# Designing an antibody Fv against a bacterial DUF192 domain-containing protein

The target, a bacterial DUF192 domain-containing protein: MLPTVKLGDQEVKLEVASSSEEIEHGLMYRTSMPETQGMVFLFHPHRPVAFWMYHTLISLDMLFVRDGKIVKICKQVPPCKSEDTSKCPTYPAESTIDVSEVIEVNGGYCDRHGVKEGDSVQFDFPSK

The starting Fv, with VH and VL each numbered sequentially: VH: EVQLQESGAELVRPGTSVKMSCKAAGYNFKDLILGWVKQRPGHGLEWIGDIDTFFDTINYNEKFKGKATLTADTSSSTAYMQLSSLTSEDSALYYCARILVGRMSIRMYWGQGTLVTVSA VL: DIVMTQSPASLSASVGETVTITCRASENIRNLLTWYQQKQGKSPQLLVYNANRLEEGVPSRFSGSGSGTQFSLKINSLQPEDFGSYYCQHFKKRPYTFGTGTKLEIK

Here is the predicted structure of the unmutated complex.
Amino acid sequence: MLPTVKLGDQEVKLEVASSSEEIEHGLMYRTSMPETQGMVFLFHPHRPVAFWMYHTLISLDMLFVRDGKIVKICKQVPPCKSEDTSKCPTYPAESTIDVSEVIEVNGGYCDRHGVKEGDSVQFDFPSK
Amino acid sequence: EVQLQESGAELVRPGTSVKMSCKAAGYNFKDLILGWVKQRPGHGLEWIGDIDTFFDTINYNEKFKGKATLTADTSSSTAYMQLSSLTSEDSALYYCARILVGRMSIRMYWGQGTLVTVSA
Amino acid sequence: DIVMTQSPASLSASVGETVTITCRASENIRNLLTWYQQKQGKSPQLLVYNANRLEEGVPSRFSGSGSGTQFSLKINSLQPEDFGSYYCQHFKKRPYTFGTGTKLEIK
Repeated sequence: MLPTVKLGDQEVKLEVASSSEEIEHGLMYRTSMPETQGMVFLFHPHRPVAFWMYHTLISLDMLFVRDGKIVKICKQVPPCKSEDTSKCPTYPAESTIDVSEVIEVNGGYCDRHGVKEGDSVQFDFPSK
Repeated sequence: EVQLQESGAELVRPGTSVKMSCKAAGYNFKDLILGWVKQRPGHGLEWIGDIDTFFDTINYNEKFKGKATLTADTSSSTAYMQLSSLTSEDSALYYCARILVGRMSIRMYWGQGTLVTVSA
Repeated sequence: DIVMTQSPASLSASVGETVTITCRASENIRNLLTWYQQKQGKSPQLLVYNANRLEEGVPSRFSGSGSGTQFSLKINSLQPEDFGSYYCQHFKKRPYTFGTGTKLEIK
């Protein structure tokens, strides 16, 4: 049973990435994802992060979360198709950001569903 | 975890070629980047090149173009490196390595190496 | 090509000491710096990636730091199994070159 979060006007089901291996794999190699699905990356304890899109094939919105609030959104982040990894930008650009979670959803989701920086998030993790 | 199985030691003559293999058991081979590294005693480590099996791209260090040829066979989950026109300078330990590209990092894990000895 | 320079080239130390090995890149490599340990007769083993992230299973007495062009590997309270060679490598752009190496020997 996947956890959920309300993001704007929709409830989104989230695959969970909590281990180092899961976090690093993320949504790489996916060719599509349903509109109301995404992935939550857990950083326990919180720490500075930056993501890139090397080997990621779909456009994503990246929502950087700290203490139950969206502190940064990178919108419509494109795949990086360069074989030269130095040409793949990181997100956020040229820095890191201290987060407890990152949420990834389809690119453009935040604009379509009214998700803004500063919005509260509350994850509904299933109990046993 | 993917384990790398490299082919055994080679004793070869100058002017010939050698082809070594690296089998990547336990993972989807198309999700791998496989690199090759040369180590000569007392000379450190040299990057030869790599193959990204997902995008079918091959990247050579310019120093090894014409010397090394990298190929991969997805059906057998095996990468190959061929060294041509062998000289004594090619006597070395050659590693295959798995590059694990992640959302925030690049990590690399090494095979056990293939010893090539070029002897007249 | 990015040139990676390690210092010192060799280092003698006693069990229980703390040592620091440095790696300098000829251009900014952000945090795309990796440290390996190579024991005699063995292949290199990953210690630290992304400059300061410890690989799973590596003892916490190892730590990495730095960004840009200057990086360090620190080993607190050396153990007998820590003696060997240490290499840095960057993953900024191809070719992914290595540092010159540091041999850590028992005093």

All structures and effects on binding described here are computed predictions, and none has been tested by experiment.

1. Q: VH M104, in CDR-H3, nestles against target F43, V49 and F51, while its backbone hydrogen-bonds to target E24. Does VH M104->N compromise recognition of the target? A: Yes, predicted recognition is severely compromised, and the starting design remains the incumbent. The variant cannot be placed reliably on the target. A short, polar amide is probably a poor substitute for methionine against this hydrophobic patch.

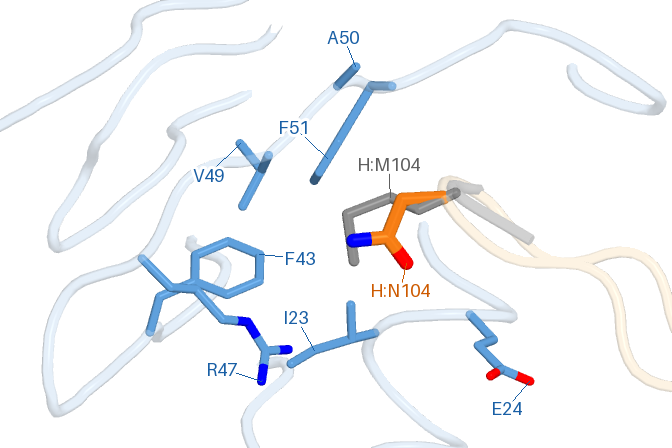
VH M104->N is shown near target E24, F43, V49 and F51, with the old side chain gray, the new one orange and target residues blue. In every panel, a dashed line is a polar contact in that particular model; some don't hold up in repeat predictions, and the text doesn't count them.

2. Q: VH D31, in CDR-H1, rests against target Y29 and hydrogen-bonds to it through the backbone. How does VH D31->S rate as a modification? A: Beneficial, most likely, and this variant becomes the incumbent. Serine keeps the packing without the hydrogen bond, and VH M104 gains contact with target A50. A neutral residue may sit more comfortably than a carboxylate beside the aromatic ring.

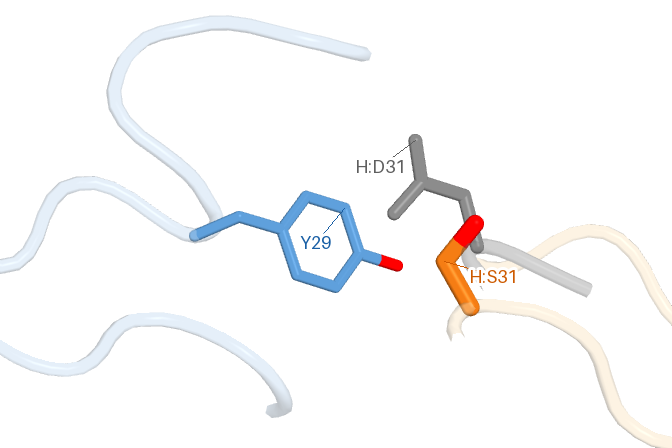
VH D31->S is shown beside target Y29.

3. Q: VH S31 now lies against target Y29. What's the binding verdict on VH S31->M? A: Indifferent: no real change is predicted, so serine stays. Methionine touches the same ring and makes a backbone hydrogen bond to it, while a salt bridge between VL R53 and target E24 disappears. The longer side chain finds no new partner, which may be why it adds nothing.

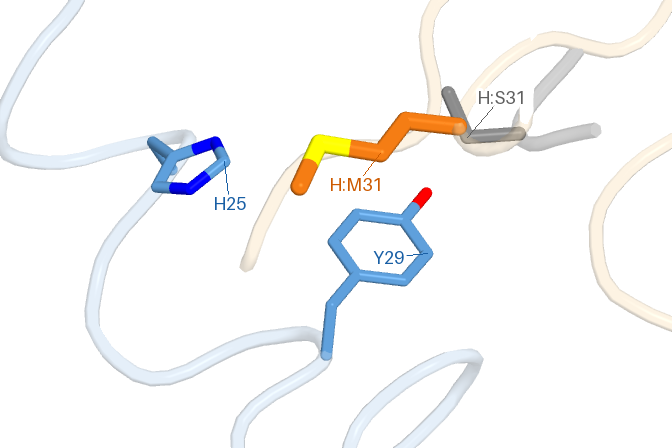
VH S31->M is shown with target H25 and Y29.

4. Q: VL Y49, a framework residue, only grazes target S20. What is the expected affinity change for VL Y49->R? A: An increase, and the mutation joins VH S31 in the incumbent. Arginine itself only brushes target S20 and E24. Elsewhere, VH I106 meets target Y54, VL L32 meets target S86, and VL R30 hydrogen-bonds to that serine's backbone. Positive charge near the acidic target E24 may help, though the arginine's faint contacts do not establish the cause.

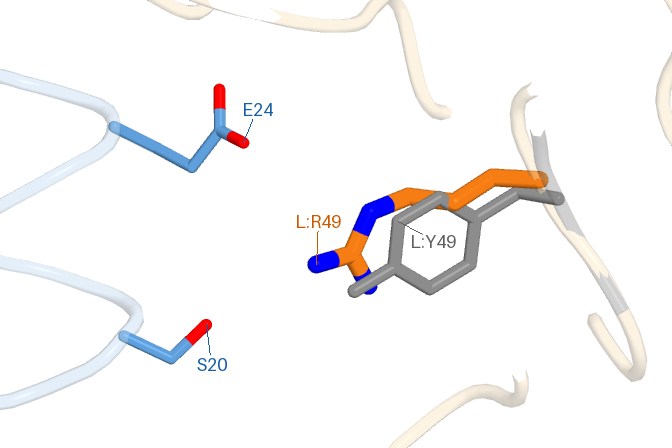
VL Y49->R is shown with target S20 and E24.

5. Q: VH I106, in CDR-H3, leans on target W52 and Y54. Does VH I106->K weaken binding? A: Yes, the predicted loss is large, and isoleucine is retained. Modeling yields no dependable arrangement of the complex. The likely problem is that a charged amine is costly to strip of water where a branched hydrocarbon covered aromatic rings.

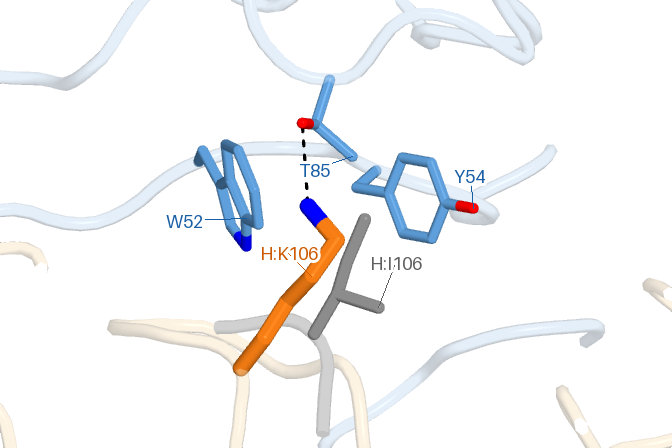
VH I106->K is shown with target W52, Y54 and T85.

6. Q: VH F55, in CDR-H2, sits against target H55 and L57. Is VH F55->Y likely to strengthen binding? A: No, it is predicted to weaken it greatly, and the incumbent stands. Tyrosine touches target Y54, H55 and K81, hydrogen-bonds to the backbone of target H55 and C80, and leaves target L57. Other contacts shift too: VH D52 gains a hydrogen bond to target Y54, VH I106 loses that residue, and VL R30 releases target S86. Accommodating the hydroxyl seems to rearrange the interface at a cost the new hydrogen bonds cannot repay.

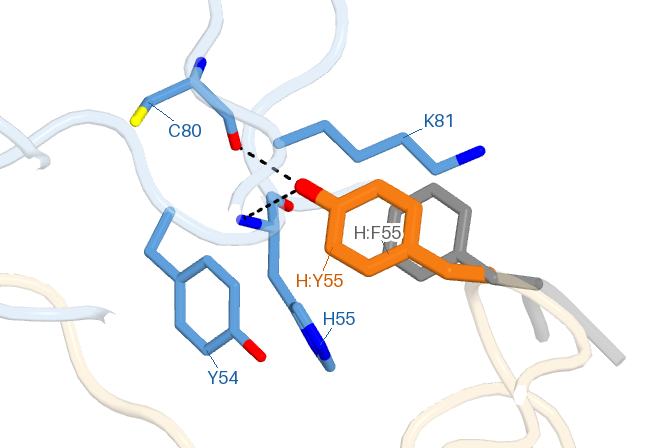
VH F55->Y is shown with target Y54, H55, C80 and K81, with the old binder superimposed on the new pose.

7. Q: VH S31 still contacts target Y29, now with VL R49 present. Does VH S31->M compromise recognition in this setting? A: No, predicted recognition is unaffected, and serine stays again. Methionine simply lies against target Y29, suggesting that flexible bulk offers little here in either background.

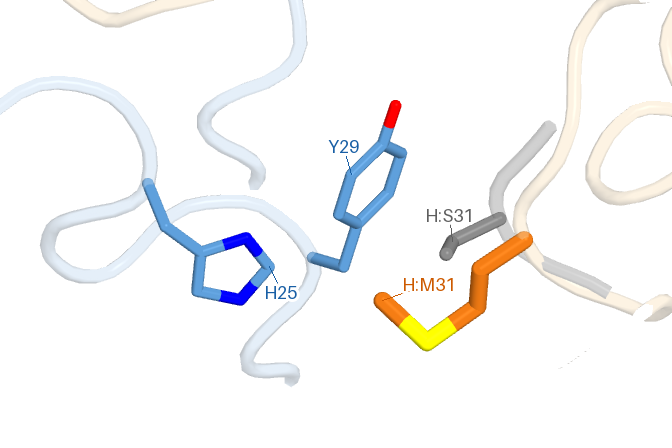
VH S31->M is shown near target H25 and Y29.

8. Q: VL R30, in CDR-L1, touches target S86 and hydrogen-bonds to the backbone of target S86 and C88. How does VL R30->K rate? A: Neutral, most likely, so arginine is kept. Lysine preserves both interactions with target S86 but drops the bond to target C88, and VH S105 loses its hydrogen bonds to target E24. Either long, positive hydrogen-bond donor appears adequate here.

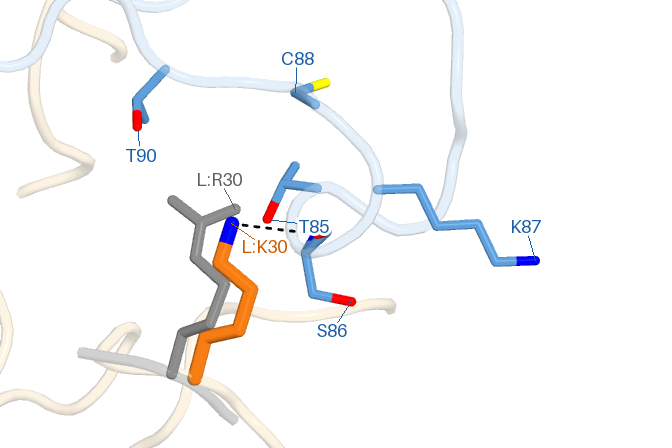
VL R30->K is shown with target T85, S86, K87, C88 and T90.

9. Q: VH S31 has target Y29 as its only packing partner. What's the binding verdict on VH S31->Y? A: Favorable: stronger binding is predicted, and the incumbent now carries VH Y31 with VL R49. Tyrosine lies against both target H25 and Y29. A broad, rigid ring plausibly spans these two side chains in a way that aspartate, serine and methionine do not.

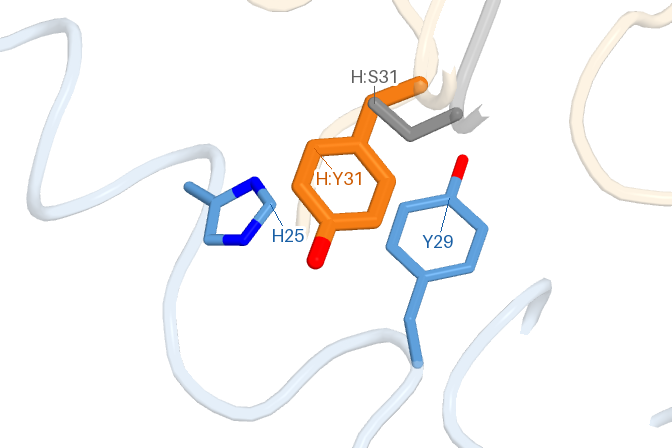
VH S31->Y is shown with target H25 and Y29.

10. Q: VH M104 now contacts target F43, A50 and F51, with its backbone bonded to target E24. What is the expected affinity change for VH M104->I? A: A decrease, so methionine remains. Isoleucine keeps the backbone bond and touches target E24 and F51, but loses target F43 and A50. Taken with the asparagine variant, this suggests that the patch needs the reach of an unbranched side chain as well as hydrophobicity.

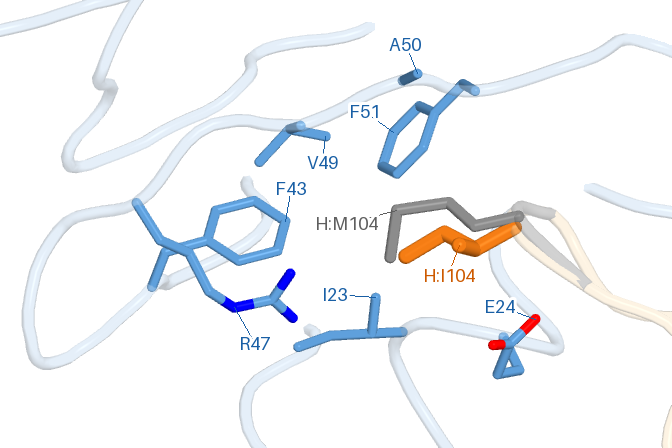
VH M104->I is shown with target E24, F43, A50 and F51.

11. Q: VH D52, in CDR-H2, makes only glancing contact with target H55 in the incumbent. Does VH D52->S weaken binding? A: No, modeled binding looks unaffected, and the incumbent is unchanged. Serine has no persistent partner, and VH F55 loses contact with target L57. The aspartate probably contributes little in this design.

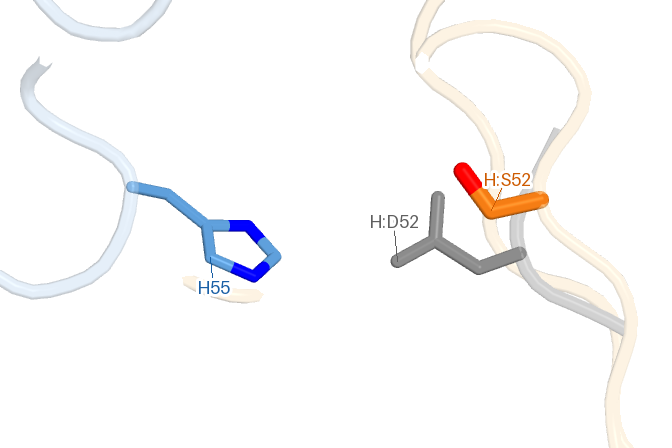
VH D52->S is shown beside target H55.

12. Q: VL R53, in CDR-L2, sits close to another positive residue, target R47. Is VL R53->K likely to strengthen binding? A: No, it is predicted to be neutral, and arginine stays. Lysine makes no lasting contact with the target. The repulsion may be mild to begin with, and a mutation that keeps the charge is a weak test of it.

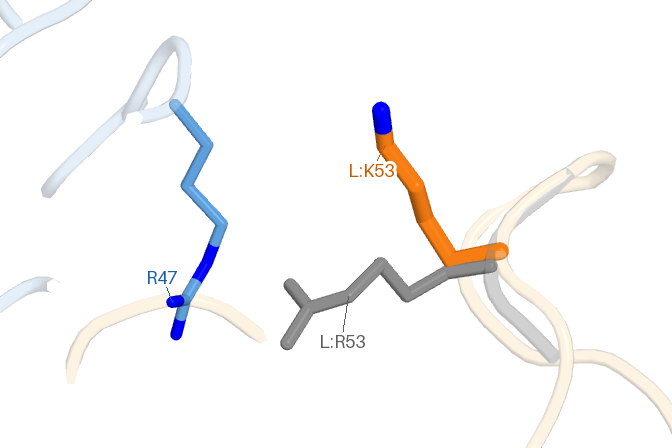
VL R53->K is shown beside target R47.

13. Q: VL R49 skims target S20 and E24. Does VL R49->K compromise recognition? A: No, computed recognition is about the same, and arginine is carried forward. Lysine holds no consistent contact yet serves equally well. The earlier gain here may therefore reflect positive charge, or removal of the tyrosine, more than any specific arginine bond.

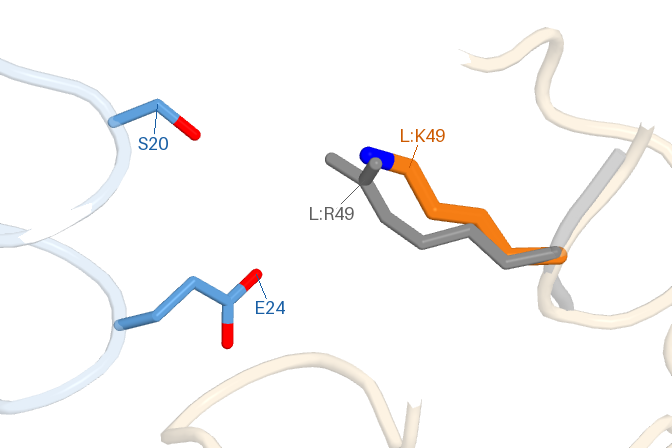
VL R49->K is shown with target S20 and E24.

14. Q: VH F54, in CDR-H2, presses against target Y29 and L57. How does VH F54->L rate? A: Harmful, by prediction, so phenylalanine is kept. Leucine retains target Y29 but trades target L57 for H55. VH D52 gains hydrogen bonds to target Y54 and H55, VH F55 exchanges target L57 for Y54, and VL L32 loses target W52 and T85. The smaller, branched side chain seems to let the Fv settle into a less favorable position.

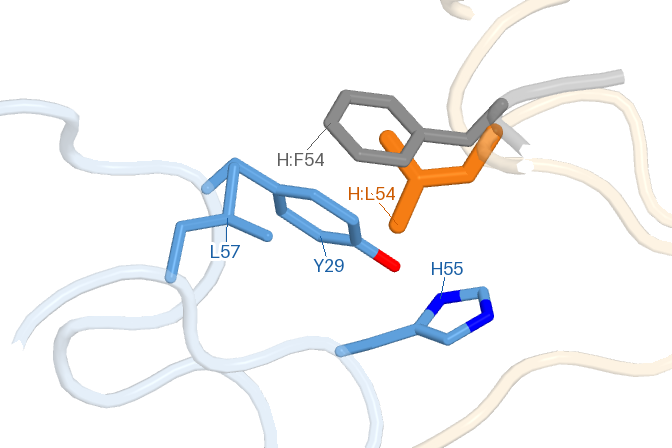
VH F54->L is shown with target Y29, H55 and L57, with the old binder superimposed on the new pose.

15. Q: VH F54 bridges target Y29 and L57 in the incumbent. What's the binding verdict on VH F54->E? A: Unfavorable: weaker binding is predicted, and the mutation is dropped. Glutamate touches only target Y29. Both the nonpolar and the charged replacement lose target L57, so the ring's size and flat shape probably matter.

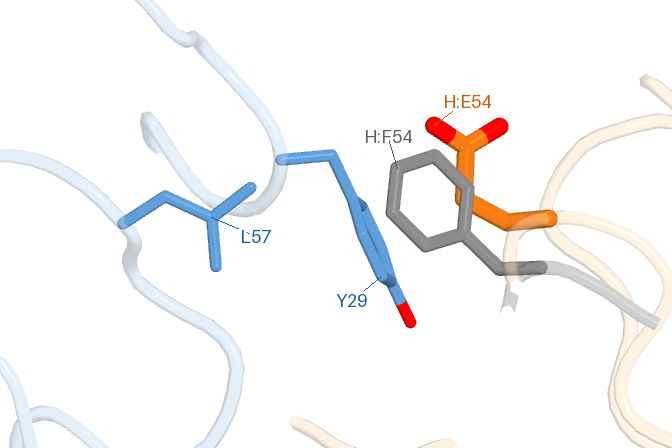
VH F54->E is shown with target Y29 and L57.

16. Q: VH Y31 covers target H25 and Y29. What is the expected affinity change for VH Y31->F? A: None to speak of, and tyrosine stays. Phenylalanine keeps both contacts, which suggests that the ring does the work and the hydroxyl is dispensable.

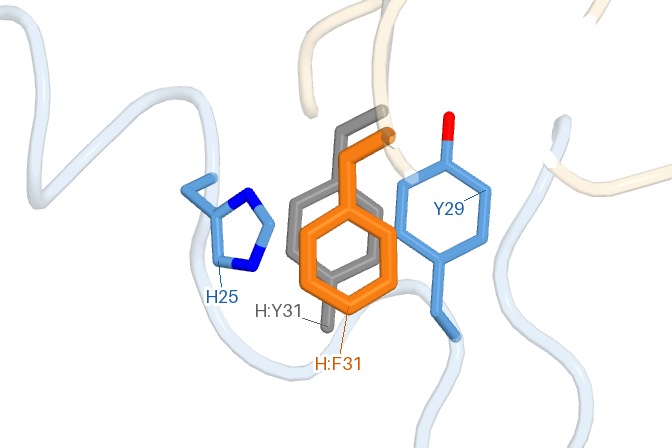
VH Y31->F is shown with target H25 and Y29.

The best design overall carries VH D31->Y / VL Y49->R and is predicted to bind far better than the start, with a confidently modeled interface: VH: EVQLQESGAELVRPGTSVKMSCKAAGYNFKYLILGWVKQRPGHGLEWIGDIDTFFDTINYNEKFKGKATLTADTSSSTAYMQLSSLTSEDSALYYCARILVGRMSIRMYWGQGTLVTVSA VL: DIVMTQSPASLSASVGETVTITCRASENIRNLLTWYQQKQGKSPQLLVRNANRLEEGVPSRFSGSGSGTQFSLKINSLQPEDFGSYYCQHFKKRPYTFGTGTKLEIK

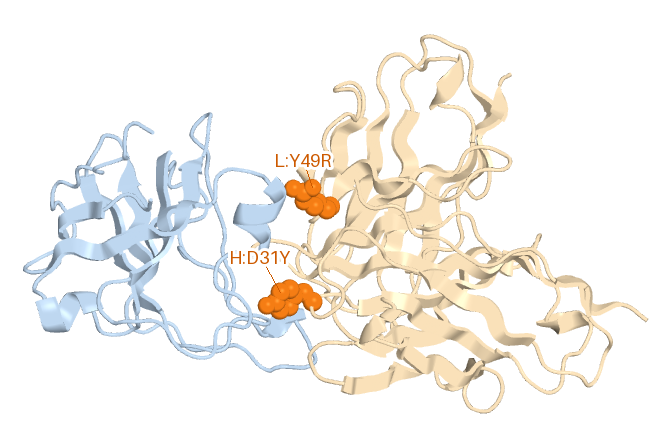
The final complex is shown with the target pale blue, the binder pale orange and the side chains that differ from the start as orange spheres.

The predictions favor an interface centered on CDR-H3. VH 104 does best with a long, flexible, nonpolar methionine against target F43, A50 and F51, and VH 106 with a hydrophobic residue against target W52. VH R103 forms a salt bridge with target E104 and backbone hydrogen bonds with target E24 and W52, although no variant tests it.

Around that center, the models favor tyrosine or phenylalanine at VH 31 to span target H25 and Y29, and phenylalanines at VH 54 and 55 over target Y29, H55 and L57. Arginine and lysine serve equally at VL 49, near target E24, and at VL 30, beside target S86. VL L32, F91 and K92 also engage the target's D84 to S86 stretch but are untested. VH 52 tolerates serine, and VL 53 tolerates lysine.

The predictions argue against polar or charged residues at the hydrophobic CDR-H3 positions, a shorter branched side chain at VH 104, removing the ring at VH 54, and adding a hydroxyl at VH 55. In these models, extra hydrogen bonds do not make up for disturbed nonpolar packing.